Biochemist: The target is a DUF4411 family protein from Archaeoglobaceae: MAVVYIIDSSSLIDLMDCNPIDIYPSVWKRLIDLHLEDRLYSHIEVYLEIESQDDELKKWAKEQKNKYPNLFRSYSTAQQKYLADILKNFEAFVKINGNTYKDADPWLVALALEIRKTPTIFGPNEPIIVTEEILKGNKVKIPYVSNHYGIKCLKIFDVFRHEGWRF

The starting nanobody, numbered sequentially along its chain, is: EVQLVESGGGLVQPGGSLRLSCAASDYPVEDANNGWYRQAPGKGREFVAAILLFGSINYADSVKGRFTISRDNSKNTVYLQMNSLRAEDTAVYYCAARYNLLGNEDYWGQGTQVTVSS

The two are predicted to dock like this:
């Protein structure tokens, strides 16, 4: 199984806060290297959340979206079907995100389910959602919903450990 | 125009070996993710092996330990060394490439027949 990371806005924000690209460009290059190997994606909804802030992360995201059209995955019919199931099982997760700046959350879970069901031409995939949210009791956030569907979550620096990166 | 041309297929006895070649044109193999698929009659395409842009390699469980994927950048060619061949390895083998720098395009070769029979 090949791991495919699906990165949330919270992890990109935390990475820019802790590793600003003007000081740590090699960190950000490693994310793009993963994408070039079909091992990292995000979602168009994450891009839209990032675009709403006028900062260095927006600038980076816009440049990468223009260079790598498949980095921020678009909506799909399969994702819409999974979103319907997520809404049925976790109405608060979708309704809360529909009225907050976390609109990407249900789409990230739907994308993970799509990737798990649709192996790339380079093998079967294990999607992992990369988010800074943590599992807290029964709070309906990405880790809680992902756990229901058997989708693992990691924080951004746990990805670095998992990949064995040193800077 | 991107083209992938497979060669090296043929008839071989069980336990034998073959080396498939995939000669790429109009893109450097080192700038893409490259792989092999196979399709037996009446079945869907099955992943066999991939060598990714930065050298990571994946194999299907059914071929691990018997097949080896490699690339030779100076010849712009991807190889599949197939050892300990079995009757169930009989299929058309397709070379595939994904060149992410310019979008989502997947490129496929025409396929080469591998037949394993006594």
């Amino acid at each position: 199984m090949a791991v495919v990371y699906i990165i949330d806005s919270s992890s990109l924000i935390d990475l820019m806060d802790c590793n600003p690209i003007d000081i740590y460009p090699s960190v950000w290059k490693r994310l793009i290297d993963l994408h070039l190997e079909d091992r990292l994606y995000s979602h168009i909804e994450v891009y839209l959340e990032i675009e709403s802030q006028d900062d260095e992360l927006k600038k980076w995201a816009k440049e990468q979206k223009n260079k790598y059209p498949n980095l921020f995955r678009s909506y799909s019919t399969a994702q819409q079907k999974y979103l319907a199931d997520i809404l049925k099982n976790f109405e608060a997760f979708v309704k809360i995100n529909g009225n907050t700046y976390k609109d990407a959350d249900p789409w990230l879970v739907a994308l993970a389910l799509e990737i798990r069901k649709t192996p790339t031409i380079f093998g079967p995939n294990e999607p992992i959602i990369v988010t800074e949210e943590i599992l807290k009791g029964n709070k309906v956030k990405i880790p809680y919903v992902s756990n229901h569907y058997g989708i693992k979550c990691l924080k951004i620096f746990d990805v670095f450990r998992h990949e064995g990166w040193r800077f | 125009e991107v083209q992938l041309v497979e060669s090296g297929g043929g008839l071989v006895q069980p336990g034998g070996s073959l080396r498939l070649s995939c000669a790429a044109s109009d893109y450097p193999v080192e700038d893409a993710n490259n792989g092999w698929y196979r399709q037996a009659p009446g079945k869907g395409r099955e992943f066999v092996a991939a060598i990714l842009l930065f050298g990571s390699i994946n194999y299907a469980d059914s071929v691990k330990g018997r097949f080896t994927i490699s690339r030779d950048n100076s010849k712009n060619t991807v190889y599949l060394q197939m050892n300990s061949l079995r009757a169930e390895d009989t299929a058309v083998y397709y070379c595939a490439a994904r060149y992410n720098l310019l979008g989502n395009e997947d490129y496929w070769g025409q396929g080469t027949q591998v037949t394993v029979s006594s």

Structural biologist: All structures and binding effects discussed here are predicted rather than measured.

Biochemist: Is there any binding penalty from p.Gly35Arg/p.Leu53Thr?

Structural biologist: Yes, a predicted penalty, so the starting design remains our template, the best so far. There, Gly35 in CDR1 grazes target Phe122, and Leu53 in CDR2 rests against target Leu36. The variant cannot be placed reliably. Crowding by arginine or lost hydrophobic contact could be responsible, but the changes are not separated.

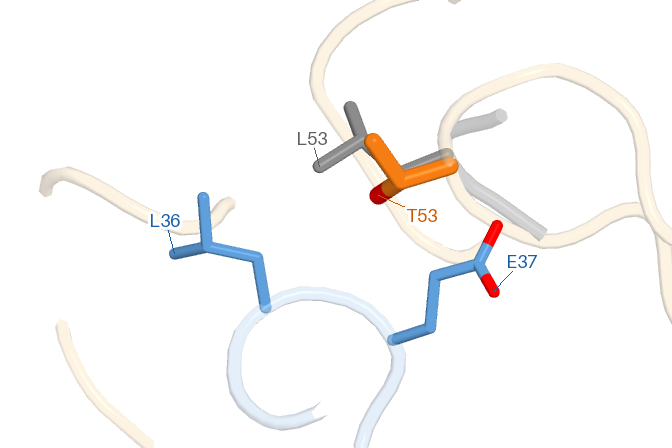
The p.Leu53Thr change overlaid on the template's pose, with the old side chain gray, the new one orange, and target Leu36 and Glu37 blue. Each close-up shows one of several predicted models, with close polar atoms joined by dashes; a bond that most other predictions lack is treated as absent in the text.

Biochemist: Will p.Phe54Arg let the binder engage the target more strongly?

Structural biologist: No, about as strongly in the model, and the template stays. Phe54 in CDR2 lies against target Asp33 and Glu37, with a backbone hydrogen bond to the latter. Arginine keeps that bond and forms a salt bridge with Asp33, but approaches the target's positive Lys29 and Arg30. Binder Asn33 and Asn100 also lose hydrogen bonds to target Asp38, so gains and losses may cancel.

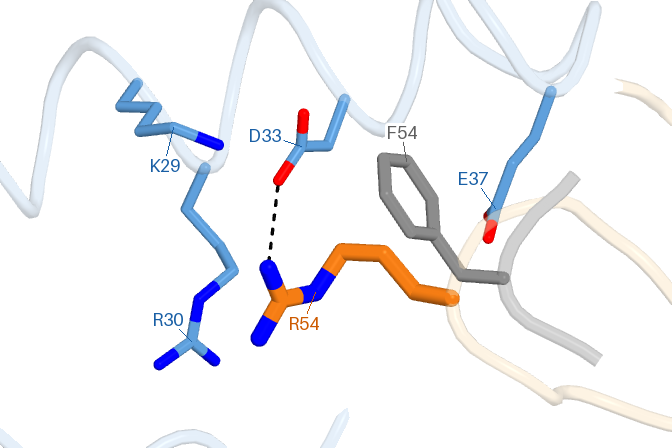
The p.Phe54Arg change beside target Lys29, Arg30, Asp33 and Glu37.

Biochemist: Is the p.Phe54Pro/p.Arg98Lys version a better binder than the template?

Structural biologist: No, it is predicted to be poorer, and is dropped. The template's Arg98, in CDR3, forms a salt bridge with target Asp38 and contacts target Phe122. Lysine keeps the charge with different geometry, while proline could distort the CDR2 backbone that bonds to target Glu37. Without a dependable pose, both explanations are guesses.

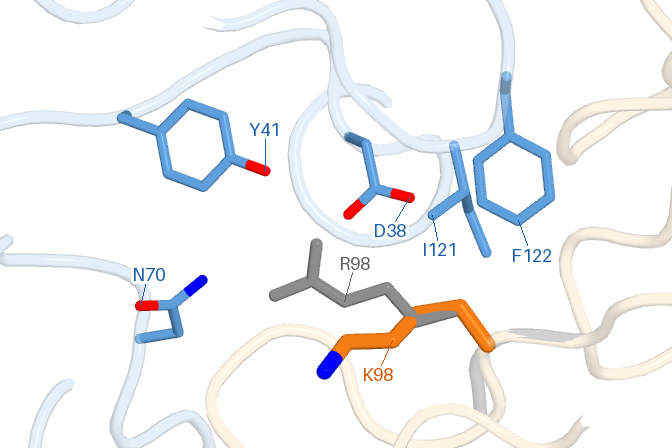
The p.Arg98Lys change overlaid on the template's pose, near target Asp38, Ile121 and Phe122.

Biochemist: Does p.Leu52His give the target a stronger partner?

Structural biologist: No, a weaker one by prediction, so leucine stays. Leu52 in CDR2 nestles among target Glu37, Arg39 and Phe122. Histidine's rigid, polar ring may fit that space poorly, though its contacts are too uncertain to describe.

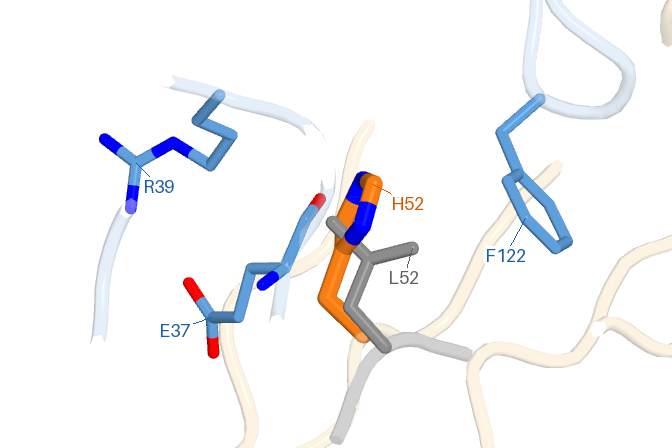
The p.Leu52His change with target Glu37, Arg39 and Phe122.

Biochemist: Is complex formation favored or disfavored by p.Asn100Trp/p.Asp106Phe?

Structural biologist: Neither; predicted binding is about the same, and the template stands. In CDR3, position 100 trades a hydrogen bond to target Asp38 for contact with target Leu36, while position 106 meets target Ile121 as either residue. The added aromatic surface brings no evident net benefit.

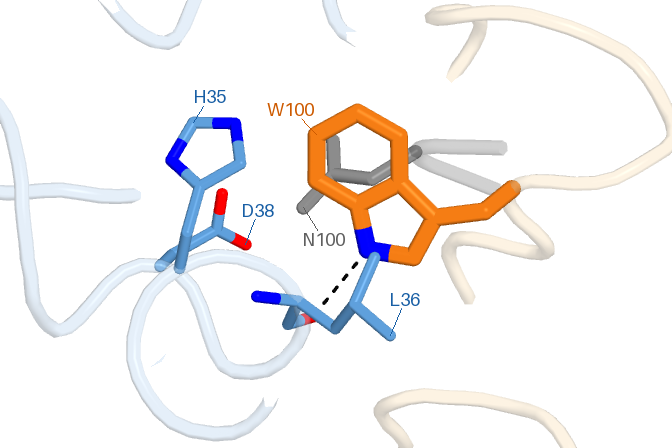
The p.Asn100Trp change with target His35, Leu36 and Asp38.

Biochemist: Any binding penalty from p.Leu52Ile/p.Arg98Asn?

Structural biologist: Yes, a computed penalty, and neither change is kept. Isoleucine branches nearer the backbone, perhaps disturbing leucine's fit against target Glu37, Arg39 and Phe122. Asparagine cannot reproduce arginine's salt bridge to target Asp38. No trustworthy pose emerges, and either change could be at fault.

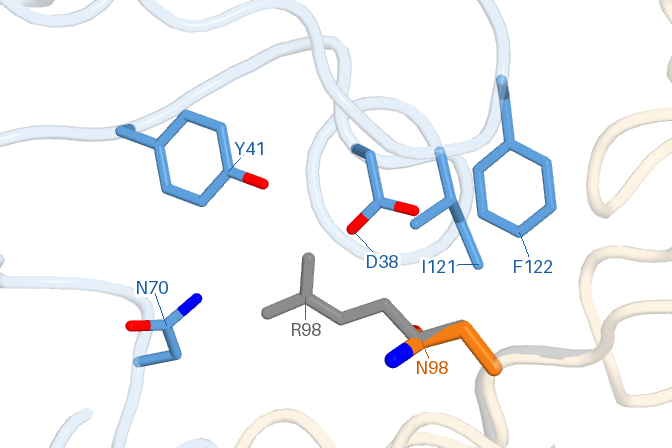
The p.Arg98Asn change overlaid on the template's pose, near target Asp38, Ile121 and Phe122.

Biochemist: Will p.Leu101Glu let the binder engage more strongly?

Structural biologist: Yes, more strongly in the prediction, and this design becomes the template. Leu101 in CDR3 only brushes target Leu36 and Tyr68, and glutamate makes no lasting contact. Binder Asn33 and Asn100 lose their hydrogen bonds to target Asp38, and binder Asn104 loses its packing against target Asn70. The contacts don't explain the gain; a charged residue may simply suit an exposed position.

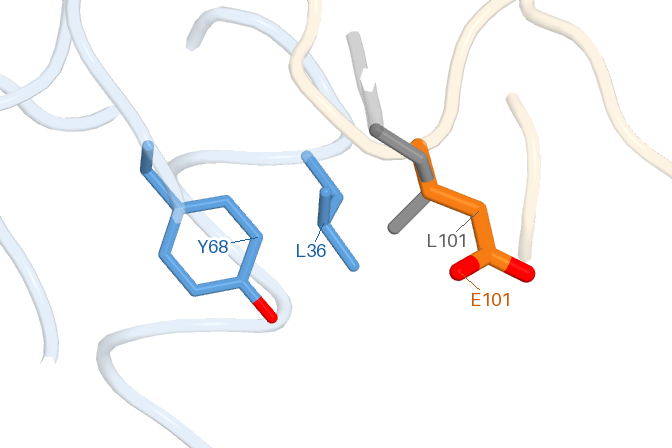
The p.Leu101Glu change with target Leu36 and Tyr68.

Biochemist: Is the p.Ser56Phe version a better binder than this template?

Structural biologist: No, they are predicted to be on par, so serine stays. Ser56 in CDR2 skims target Glu37 and Arg39. Phenylalanine settles against that arginine, and binder Arg98 adds packing against target Asp38, without a clear overall advantage.

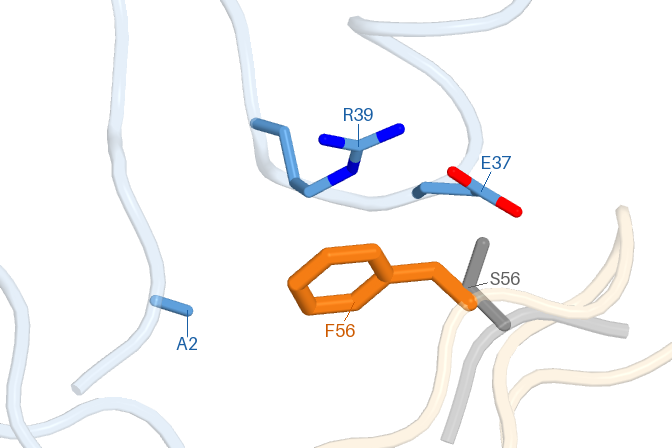
The p.Ser56Phe change with target Ala2, Glu37 and Arg39.

Biochemist: Does p.Phe54Met give the target a stronger partner?

Structural biologist: No, an equivalent one as modelled, and it is not adopted. Phenylalanine here touches target Asp33, Leu36 and Glu37; methionine reaches target Arg30, Asp33, Leu34 and Glu37. The backbone bond to Glu37 survives, as it does with arginine, suggesting that it matters more than the particular side chain.

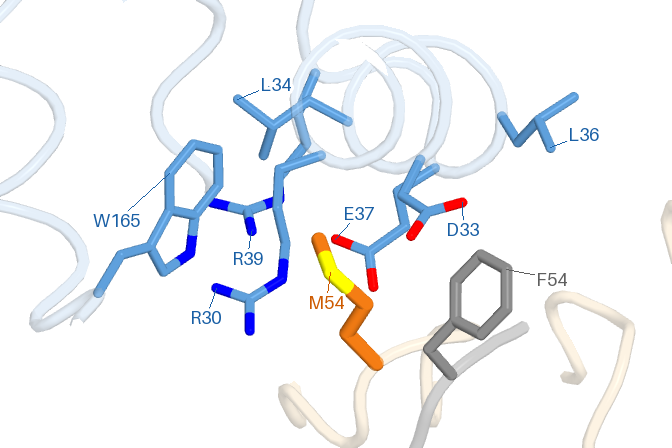
The p.Phe54Met change among target Arg30, Asp33, Leu34, Leu36 and Glu37.

Biochemist: Is complex formation favored or disfavored by p.Asn33Gln/p.Phe54Pro?

Structural biologist: Strongly disfavored in the prediction, so the template holds. Binder Asn33, in CDR1, hydrogen-bonds to the backbone of target Leu36 and touches target Phe122. Glutamine may be too long for that bond, and proline may upset the backbone bond to target Glu37. The variant has no reliable placement, and although both designs containing Pro54 fare worse, neither isolates it.

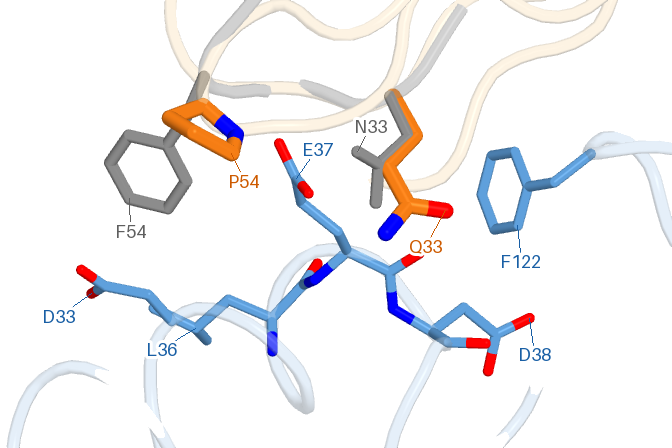
The p.Asn33Gln/p.Phe54Pro changes overlaid on the template's pose, near target Asp33, Leu36, Glu37 and Phe122.

Biochemist: Any binding penalty from p.Asn58Phe/p.Asn100Pro?

Structural biologist: None; it's a predicted bonus, and both changes join the template. Position 58 in CDR2 goes from glancing contact with target Ala2 and Phe122 to equally light contact with target Met1, Ala2 and Arg39. Binder Asn100 has no steady partner by now, whereas proline leans on target Leu36. Binder Arg98 also gains packing against target Asp38. Proline might steady CDR3, but the credit belongs to the pair.

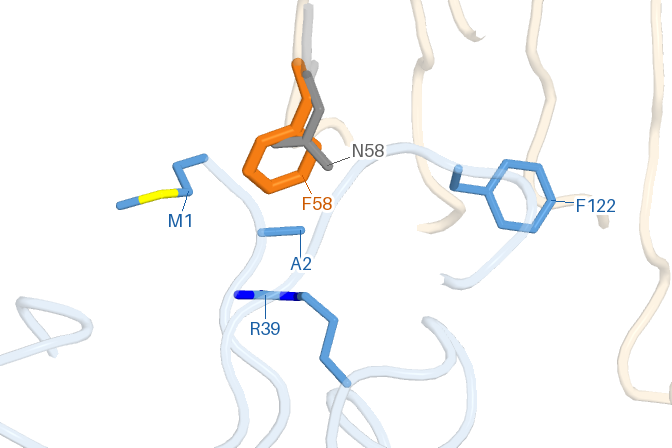
The p.Asn58Phe change with target Met1, Ala2, Arg39 and Phe122.

Biochemist: Will p.Ala32Gly/p.Leu52Gly let the binder engage more strongly?

Structural biologist: Yes, more strongly as computed, and both are carried forward. Position 32 in CDR1 makes no stable contact either way, and Gly52 gives up most of leucine's contact with target Glu37 and Phe122. However, binder Leu53 gains a backbone hydrogen bond to target Glu37, and binder Ser56 bonds to target Glu37 and Arg39. Less bulk or more flexibility may let CDR2 settle closer.

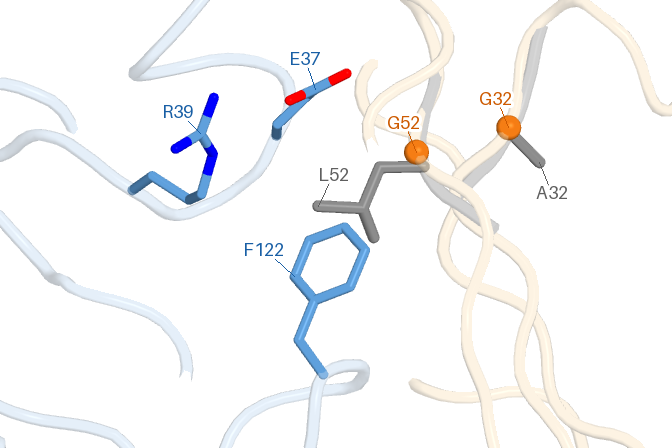
The p.Ala32Gly/p.Leu52Gly changes with target Glu37, Arg39 and Phe122.

Biochemist: Is the p.Leu53Arg version a better binder?

Structural biologist: No, a poorer one by prediction, so leucine remains. Arginine still meets target Leu36, but the backbone bond to target Glu37 disappears. Binder Ser56 and Phe58 lose interactions with target Arg39, and binder Arg98 loses its salt bridge. New contacts with target Asp38 and Tyr68 apparently don't compensate. The long, charged side chain may unsettle the loop.

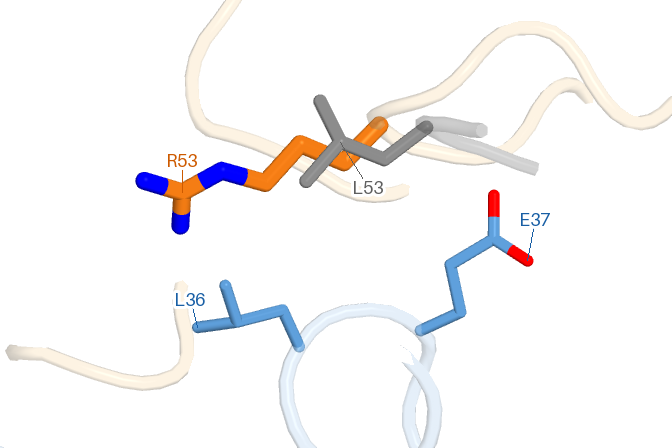
The p.Leu53Arg change with target Leu36 and Glu37.

Biochemist: Does p.Ser56Phe, on the current template, give the target a stronger partner?

Structural biologist: Yes, a far stronger one in the prediction, and it becomes the template. Serine's hydrogen bonds give way to a backbone bond to target Glu37 and a ring lying against target Arg39 and Phe122. Binder Gly55 adds a backbone bond to Glu37, binder Ala50 reaches target Ile121, and binder Phe58 shifts from target Arg39 to Met1, although the binder's Arg98 salt bridge is lost. Since this same change makes little difference earlier, the intervening changes seem to enable it, perhaps through room left by Gly52.

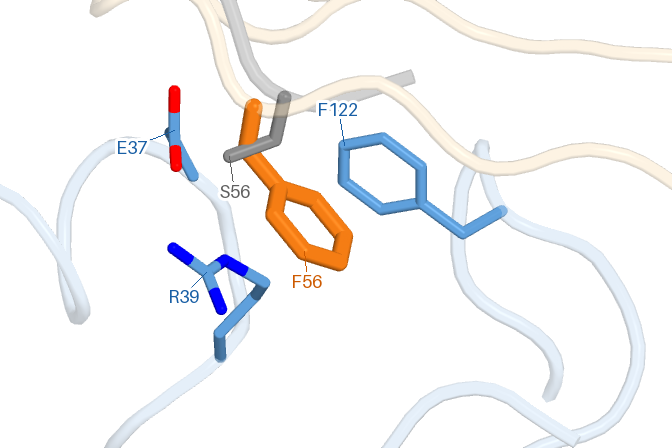
The p.Ser56Phe change with target Glu37, Arg39 and Phe122.

Biochemist: Is complex formation favored or disfavored by p.Gly55Tyr/p.Ala96Arg?

Structural biologist: Heavily disfavored in the model, and both are discarded. Gly55 in CDR2 bonds through its backbone to target Glu37, while Ala96 in CDR3 just reaches target Ile121. Tyrosine could strain the turn, or arginine could force charge against a hydrophobic patch. With no credible pose, the cause is unresolved.

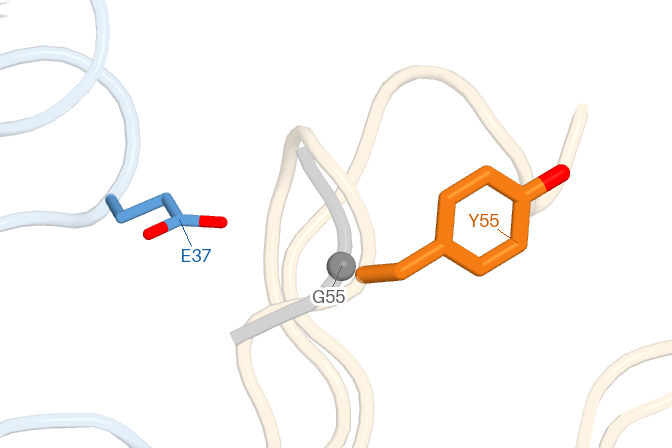
The p.Gly55Tyr change overlaid on the template's pose, beside target Glu37.

Biochemist: Any binding penalty from p.Leu53Ser?

Structural biologist: None predicted, and no bonus either, so the template is unchanged. Serine gives up leucine's contact with target Leu36 but keeps the backbone bond to target Glu37. Arginine does the reverse and fares worse, which suggests the bond is the more valuable interaction.

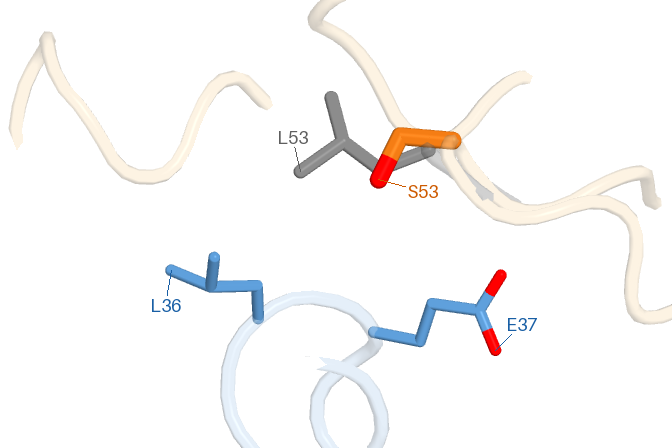
The p.Leu53Ser change with target Leu36 and Glu37.

Biochemist: Will p.Asn34Ser/p.Phe54Val let the binder engage more strongly?

Structural biologist: No, about as strongly by prediction, and neither is kept. Position 34 in CDR1 only grazes target Ile121 in both forms. Val54 loses contact with target Leu36 but retains target Asp33 and Glu37, including the backbone bond, again suggesting a tolerant position.

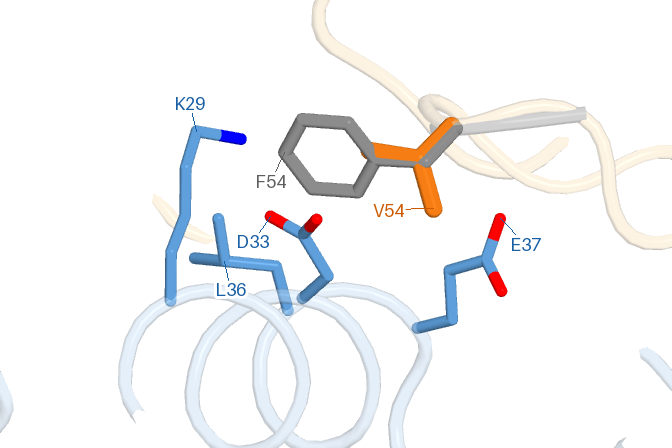
The p.Phe54Val change with target Lys29, Asp33, Leu36 and Glu37.

Biochemist: Which design is best overall?

Structural biologist: The one carrying p.Ala32Gly/p.Leu52Gly/p.Ser56Phe/p.Asn58Phe/p.Asn100Pro/p.Leu101Glu. It has a confidently modelled interface and is predicted to bind far better than the start. Its sequence is: EVQLVESGGGLVQPGGSLRLSCAASDYPVEDGNNGWYRQAPGKGREFVAAIGLFGFIFYADSVKGRFTISRDNSKNTVYLQMNSLRAEDTAVYYCAARYPELGNEDYWGQGTQVTVSS

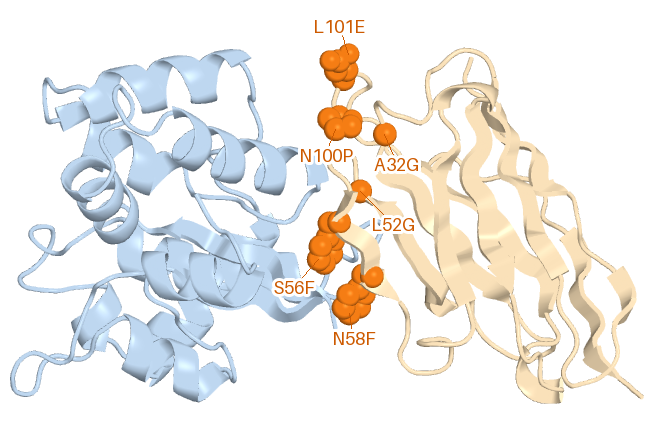
The whole final complex, with the target pale blue, the binder pale orange, and side chains that differ from the start as orange spheres.

Biochemist: What does this target want from a binder?

Structural biologist: The predictions favor a CDR2 whose backbone, from positions 53 to 56, hydrogen-bonds to target Glu37. The best arrangement has glycine at 52 and 55, with Phe56 against target Arg39 and Phe122. Position 53 accepts leucine or serine, and 54 accepts phenylalanine, methionine, valine or arginine in the templates where they appear.

Around that loop, binder Asn33 bonds to the backbone of target Leu36, binder Pro100 offers that leucine a nonpolar surface, and binder Phe58 covers target Met1 and Ala2. The target's 119–123 loop receives backbone hydrogen bonds from binder Tyr37 and Arg98, and hydrophobic contact from binder Phe47 and Ala50. Binder Asn104 bonds to target Asp38, and glutamate is preferred to leucine at binder position 101.

The predictions argue against histidine at binder position 52 and arginine at 53. Proline at 54, bulky residues at 35, 55 or 96, and replacements for Asn33 or Arg98 are also suspect, though that evidence comes only from paired changes.